# Editing a helical minibinder against the transcriptional regulator TcrA

The target was TcrA, a transcriptional regulatory protein from Bacillota, and the sequence used may represent just one of its domains.

Target sequence: MEKPFHLQELEARIRSLTRRKFVQNDICLKCGEIKFDTIKREAYAKEEPVPLTRKENGILEYLLINIGRPVSQEELIEHVWDAAADSFSGAIRVHMSSLRKKLKAKLGYDPIQNKVGEGYKIREKSDR

The starting design, a minibinder of 64 residues: SIDFEAAEEEGLELAKGGDYRSAYILEQYLNYLMGKVESPYEEHRLMSIFARIFAIVDRKIANQ

Modelled complex:
Amino acid sequence: MEKPFHLQELEARIRSLTRRKFVQNDICLKCGEIKFDTIKREAYAKEEPVPLTRKENGILEYLLINIGRPVSQEELIEHVWDAAADSFSGAIRVHMSSLRKKLKAKLGYDPIQNKVGEGYKIREKSDR
Amino acid sequence: SIDFEAAEEEGLELAKGGDYRSAYILEQYLNYLMGKVESPYEEHRLMSIFARIFAIVDRKIANQ
Repeated sequence: MEKPFHLQELEARIRSLTRRKFVQNDICLKCGEIKFDTIKREAYAKEEPVPLTRKENGILEYLLINIGRPVSQEELIEHVWDAAADSFSGAIRVHMSSLRKKLKAKLGYDPIQNKVGEGYKIREKSDR
Repeated sequence: SIDFEAAEEEGLELAKGGDYRSAYILEQYLNYLMGKVESPYEEHRLMSIFARIFAIVDRKIANQ
């Protein structure tokens, strides 16, 4: 059986919040200079389009939904990967590297942090 | 241009640690190489090489 996209998460947000709040949050997901249009499935950085693959879109969308916490490799595989089509899906790190490269090229900094042993986290800015 | 044989050799050496730190360092190395990519061919070839190397290190981590 084909895995639904974000159906469970979408339904939970609708049931616990008004439909209008969920729709506003799901039309465009934002973190700093990054925007993801969930309807068109298009990513933008500094208002410029960032062409991403289907996998990269899925990873970015999921990280944006979960701003503020690390997302493990296992969680990304479970939510983003299609088990039937992704028998080599243990290679999520290479797709992540491609996504980070594309975002960095537009932003001038890498917005994705890898917290060792915990997973990946998107953040609003490079504060040092 | 990227020397893919050297990249694979160094990647396999970095993967020998078989732990989370080794996986992190290996990922940083891939990110460095991805910054040098000049074509879709180079990108795809790096991804193919490193997917296999990451499978090795992640399997070692899972067996801990």

The site centred on a target helix bearing Arg93, Val94, His95, Ser97, Ser98, Arg100 and Lys101, next to a stretch of strand and loop that included Asn114, Val116, Gly117 and Tyr120. The binder faced it with its second and third helices.

Every structure and outcome here was computed, and no binding was tested by experiment. Each step was made on the best design up to that point, called the reference, and compared with it.

## Step 1: Phe54 to Asn

Changing the binder's Phe54 to Asn was predicted to be very harmful. In the reference, this ring on the third helix rested against the target's Arg93 and Val94. The variant had no reliable bound structure, but a small polar amide would probably be a poor cover for valine and the aliphatic stem of arginine. Phe54 stayed.

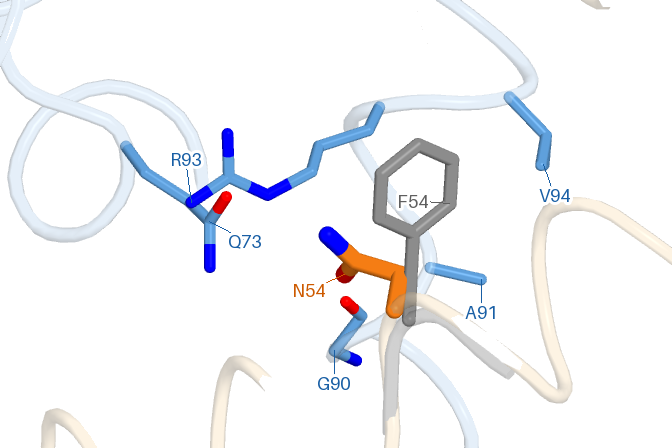
Phe54 to Asn on the reference pose near the target's Gly90, Arg93 and Val94, with the old side chain gray, the new one orange and target residues blue. Dashes in these pictures mark polar contacts in a single prediction; the text goes by what most predictions agree on, which may be fewer bonds.

## Step 2: Glu27 to Gln

With Gln in place of Glu27, the design came out far behind in the prediction. Glu27, on the binder's second helix, formed salt bridges with the target's Arg93 and Arg100, hydrogen bonded to Asn114 and Tyr120, and lay against the Tyr120 ring. The variant could not be placed with confidence. Gln keeps nearly the same shape while dropping the charge, which suggested that the carboxylate itself mattered. The edit was discarded.

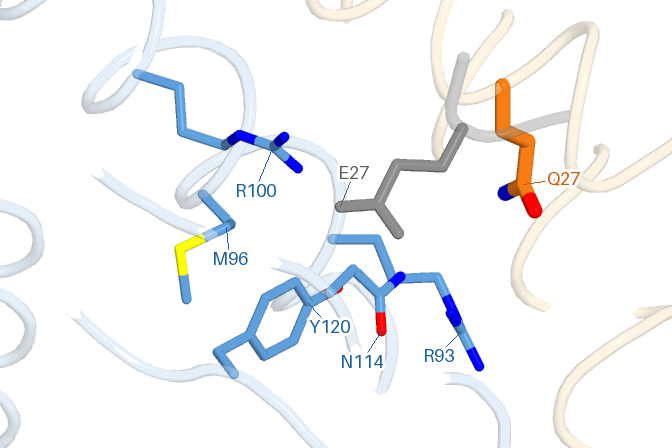
Glu27 to Gln, overlaid on the reference pose among the target's Arg93, Arg100, Asn114 and Tyr120.

## Step 3: Tyr20 to Leu and Tyr24 to Leu

The predicted effect of swapping both Tyr20 and Tyr24 for Leu was strongly negative. On the binder's second helix, Tyr20 had touched the target's Gly117, while Tyr24 leaned on Asn114 and Val116. No dependable complex emerged. Leucine is shorter and has no flat ring, so it may have fitted this edge of the site badly, though neither edit could be blamed individually. Neither was kept.

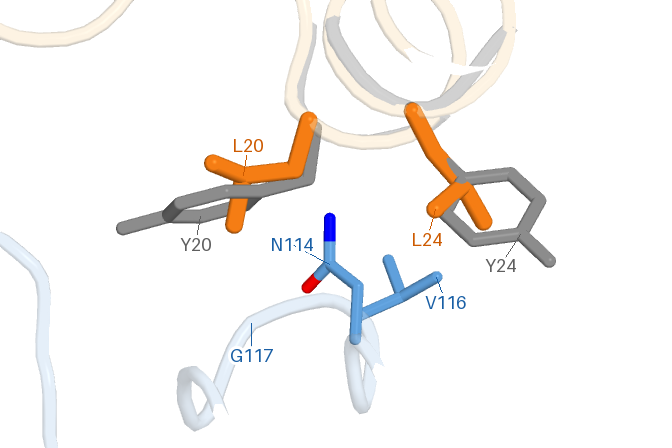
Tyr20 to Leu and Tyr24 to Leu on the reference pose, beside the target's Asn114, Val116 and Gly117.

## Step 4: Glu27 to Thr

Glu27 to Thr was predicted to do great harm. The binder's glutamate had bridged the target's Arg93 and Arg100 and reached Asn114 and Tyr120, whereas the variant's binding mode was uncertain. Threonine can hydrogen bond, but it is short, neutral and less comfortable in a helix. Together with the Gln result, this pointed to a need for negative charge, and Glu27 remained.

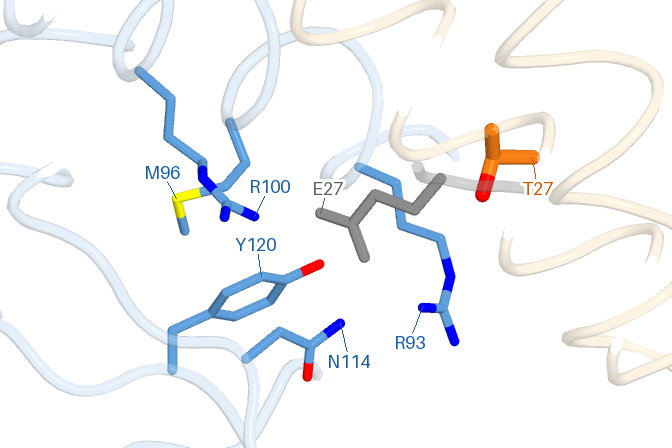
Glu27 to Thr, superimposed on the reference pose with the target's Arg93, Arg100, Asn114 and Tyr120.

## Step 5: Ala23 to Tyr and Ala51 to Ile

Pairing Ala23 to Tyr with Ala51 to Ile left the design far behind in the prediction. Ala23, on the binder's second helix, only grazed the target's Arg93, and Ala51, on the third, sat against Val94. The variant found no convincing placement. Both edits added bulk, and either might have held the helices away from the target. Both alanines were retained.

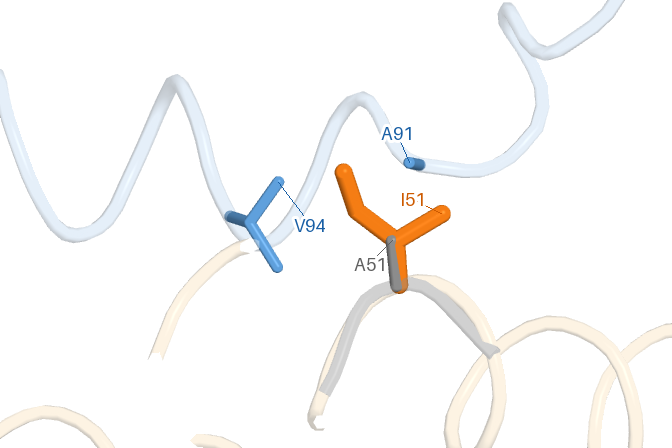
Ala51 to Ile on the reference pose, next to the target's Ala91 and Val94.

## Step 6: Arg21 to Tyr and Ala51 to Leu

Arg21 to Tyr, made along with Ala51 to Leu, had a large negative predicted effect. The binder's Arg21, on the second helix, had only brushed the target's Val116, while Ala51 met Val94 directly. The model could not settle on a complex. Enlarging Ala51 was common to this step and the previous one, hinting at little room beside Val94, but it was never tried alone. The reference was unchanged.

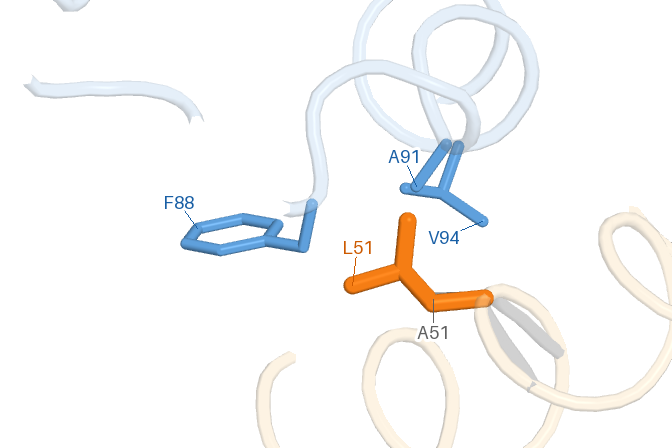
Ala51 to Leu, overlaid on the reference pose near the target's Phe88, Ala91 and Val94.

## Step 7: Glu8 to Arg and Asn31 to Asp

Glu8 to Arg together with Asn31 to Asp was predicted to be helpful. Position 8, on the binder's first helix, made no lasting contact with the target in either form. On the second helix, Asn31 had hydrogen bonded to the target's Ser97, and Asp31 kept that bond while adding a salt bridge to Arg100. It also came near the like charge of the target's Asp110, and the binder's Glu27 gained packing against Arg93.

The new salt bridge was the most visible explanation, although this step could not separate the two edits. Both went into the new reference.

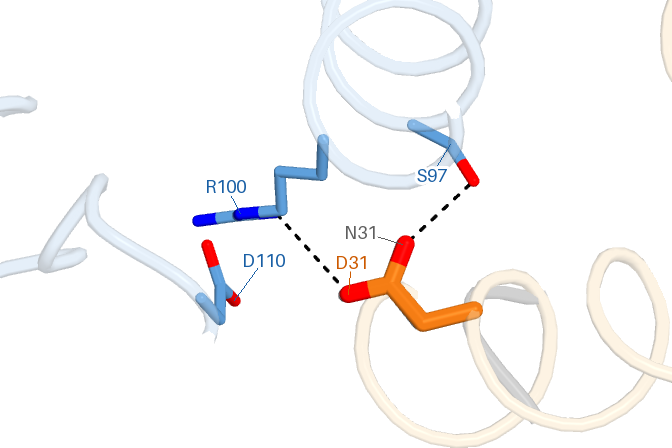
Asn31 to Asp with the target's Ser97, Arg100 and Asp110.

## Step 8: Phe50 to Lys

Replacing Phe50 with Lys came out far behind in the prediction. This residue on the binder's third helix had made only glancing contact with the target's Val94, and the variant gave no trustworthy complex. So light a contact did not explain the size of the loss. The ring may have supported the binder's own packing, or a charge may have been unwelcome near the hydrophobic patch. Phe50 was kept.

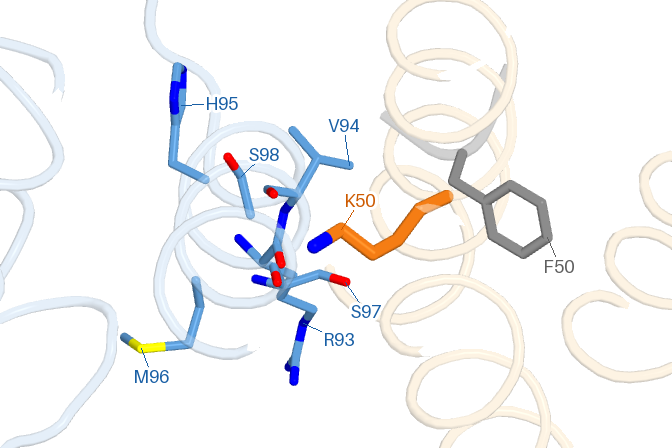
Phe50 to Lys on the reference pose, alongside the target helix from Arg93 to Ser98.

## Step 9: Tyr20 to Glu and Asp31 to Asn

Tyr20 to Glu combined with Asp31 to Asn was predicted to be harmless, with no clear gain either. The binder's Tyr20 had rested on the target's Gly117, whereas Glu20 only skimmed Val116 and Gly117. Asn31 held on to Ser97 but gave up both the salt bridge to Arg100 and the closeness to Asp110. The binder's Asp58 also lost a hydrogen bond to the target's Ser89. The edits could have been individually neutral or could have cancelled out, and the reference stayed as it was.

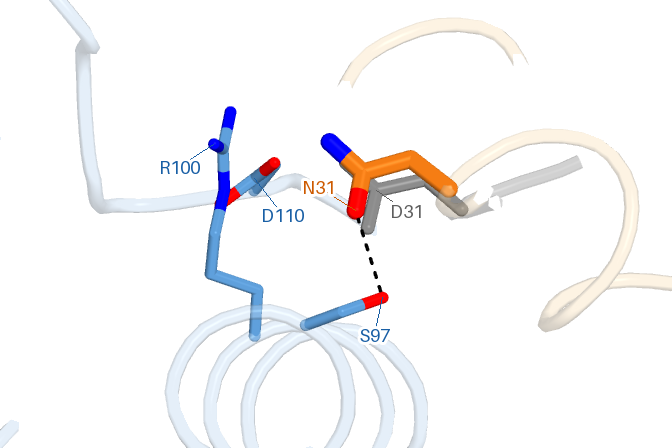
Asp31 to Asn beside the target's Ser97, Arg100 and Asp110.

## Step 10: Glu43 to Ile

The predicted effect of Glu43 to Ile was severely negative. From the binder's third helix, Glu43 had hydrogen bonded to the target's Ser98 and formed a salt bridge with Lys101. Isoleucine can do neither, and the variant had no well-defined position on the target. Leaving Lys101 without its acidic partner was a likely cause, and the edit was dropped.

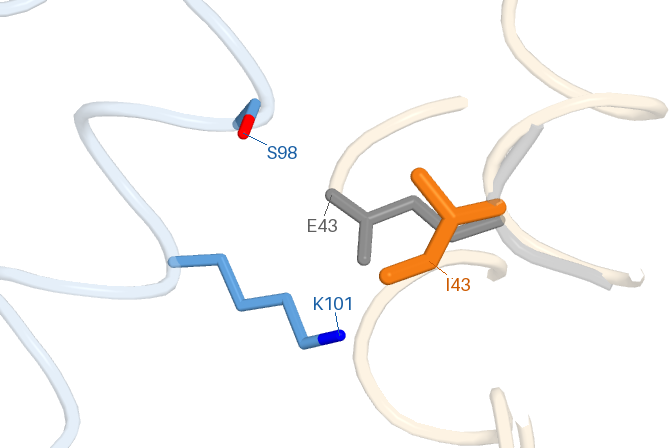
Glu43 to Ile, superimposed on the reference pose by the target's Ser98 and Lys101.

## Step 11: Tyr20 to Phe and Val37 to Trp

Making Tyr20 to Phe and Val37 to Trp together was predicted to be highly harmful. The binder's Tyr20 had lain on the target's Gly117, and Val37, in the loop after the second helix, had lightly touched Lys101. No reliable complex was obtained. Phe removes only a hydroxyl, while Trp adds a great deal of bulk, so crowding at the loop was plausible but unproven. Neither edit was carried forward.

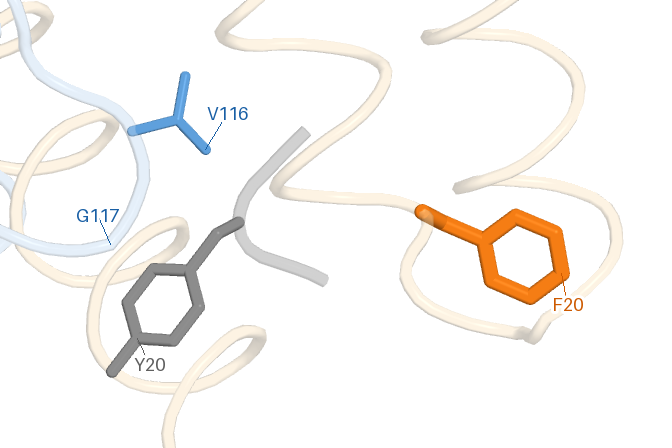
Tyr20 to Phe on the reference pose, near the target's Val116 and Gly117.

## Step 12: Met47 to Asn and Asp58 to Glu

The design carrying Met47 to Asn and Asp58 to Glu fell far behind in the prediction. On the binder's third helix, Met47 had spread across the target's Val94, His95 and Ser98, while Asp58 bonded to Ser89 and paired with Arg93. The variant's placement was unreliable. Asn would give up a long, flexible nonpolar contact, and Glu would keep the charge but shift its position. Either could have contributed, and both were set aside.

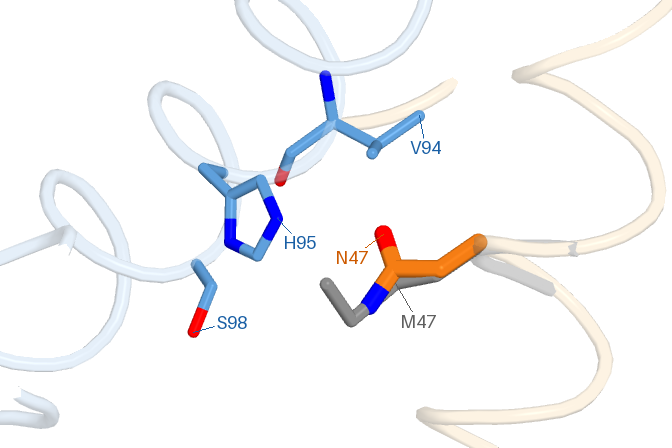
Met47 to Asn, overlaid on the reference pose with the target's Val94, His95 and Ser98.

## Step 13: Tyr20 to Glu

On its own, Tyr20 to Glu came out ahead in the prediction. The binder traded the ring's packing on the target's Gly117 for faint contacts with Arg93, Val116 and Gly117, and its Asp58 again lost the bond to Ser89. These contacts did not explain the gain, though extra negative charge may have suited the basic site.

This variant differed from that of step 9 only in having Asp31 instead of Asn. Its better showing therefore supported Asp at that position, presumably for the salt bridge to Arg100. Glu20 joined the reference.

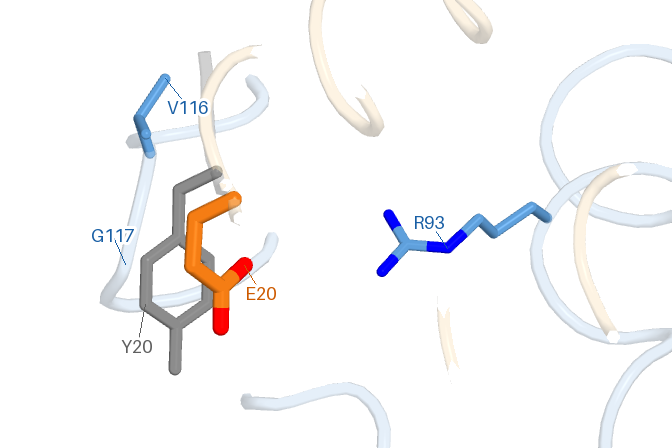
Tyr20 to Glu with the target's Arg93, Val116 and Gly117.

## Step 14: Phe50 to Glu

Phe50 to Glu had a strongly negative predicted effect. The binder's ring had only just reached the target's Val94, and without it the complex could not be modelled with confidence. Since Lys and Glu both fared badly, the sign of the charge was probably not the issue. Losing a large hydrophobic side chain, perhaps one that braced the binder's helices, fitted both results. Phe50 remained.

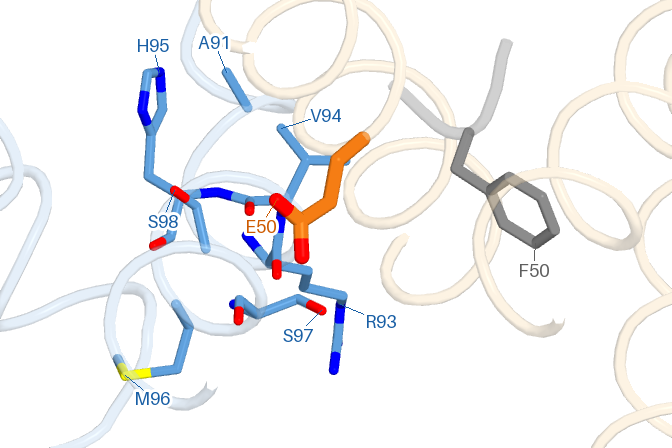
Phe50 to Glu on the reference pose, facing the target's Ala91 and Arg93 through Ser98.

## Step 15: Arg21 to Glu and Glu38 to Asp

Arg21 to Glu with Glu38 to Asp was predicted to be helpful. The binder's position 21 grazed the target's Val116 both before and after. In the loop, Glu38 had made no persistent contact, while Asp38 lightly touched the target's Lys101.

The clearer changes were at other binder residues. Met34 and Val37 gained backbone hydrogen bonds to Lys101, and Glu43 now lay against that lysine while losing its bond to Ser98. The loop may have settled around Lys101, and swapping Arg for Glu may have improved the overall charge match, but neither edit was isolated. Both were carried forward.

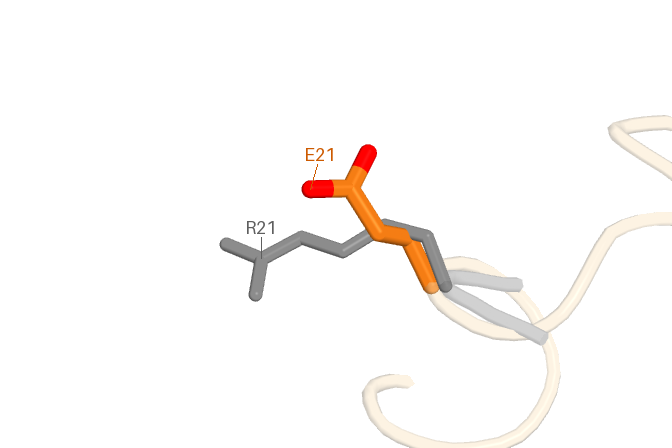
Arg21 to Glu, with no target residue close enough to be drawn.

## Step 16: Glu27 to Val and Asp31 to Pro

Glu27 to Val plus Asp31 to Pro was predicted to be very harmful. The binder's Glu27 had engaged the target's Arg93, Arg100, Asn114 and Tyr120, and Asp31 had held Ser97 and Arg100. The variant produced no credible complex. It removed both acidic partners of Arg100, and proline would probably also distort the second helix. The edits were not kept.

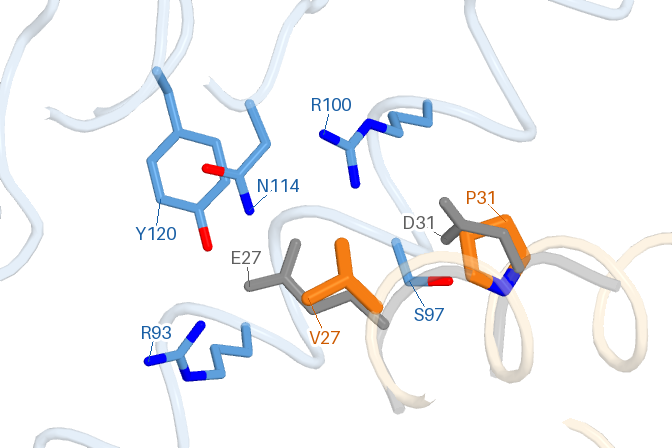
Glu27 to Val and Asp31 to Pro, overlaid on the reference pose with the target's Arg93, Ser97, Arg100, Asn114 and Tyr120.

## The resulting design

The best design overall was the reference from step 15: SIDFEAAREEGLELAKGGDEESAYILEQYLDYLMGKVDSPYEEHRLMSIFARIFAIVDRKIANQ

It carried Glu8 to Arg, Tyr20 to Glu, Arg21 to Glu, Asn31 to Asp and Glu38 to Asp. It came out far ahead of the starting design in the prediction, and its interface was modelled with confidence. In that complex, the binder's Glu20 hydrogen bonded to the backbone of the target's Gly117.

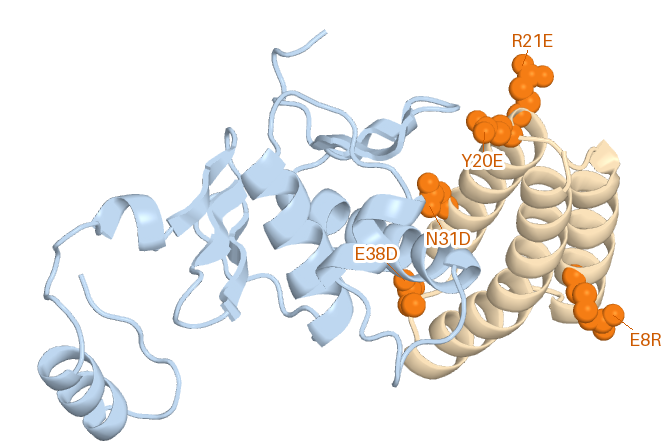
The whole final complex, with the target pale blue, the binder pale orange and the side chains that differ from the start as orange spheres.

## What this target wants from a binder

The predictions favored acidic side chains placed against the target's basic residues. The binder's Glu27 had the strongest support, reaching Arg93 and Arg100 as well as Asn114 and Tyr120, and even Gln could not replace it. Asp31 served Ser97 and Arg100, Asp58 paired with Arg93, and Glu43 held Lys101 with help from the backbone of Met34 and Val37. At position 20, Glu was preferred to Tyr.

Around the target's Val94, the favored designs kept a nonpolar surface made of the binder's Leu30, Met47, Ala51 and Phe54, with Phe50 close by, while Tyr24 covered Asn114 and Val116.

The predictions argued against removing the charge at binder positions 27 or 43, and against trading Phe50 or Phe54 for polar or charged residues. Added bulk at positions 23, 37 and 51, loss of Tyr24 or Met47, and proline in the second helix also looked risky, though those changes were only tried alongside other edits.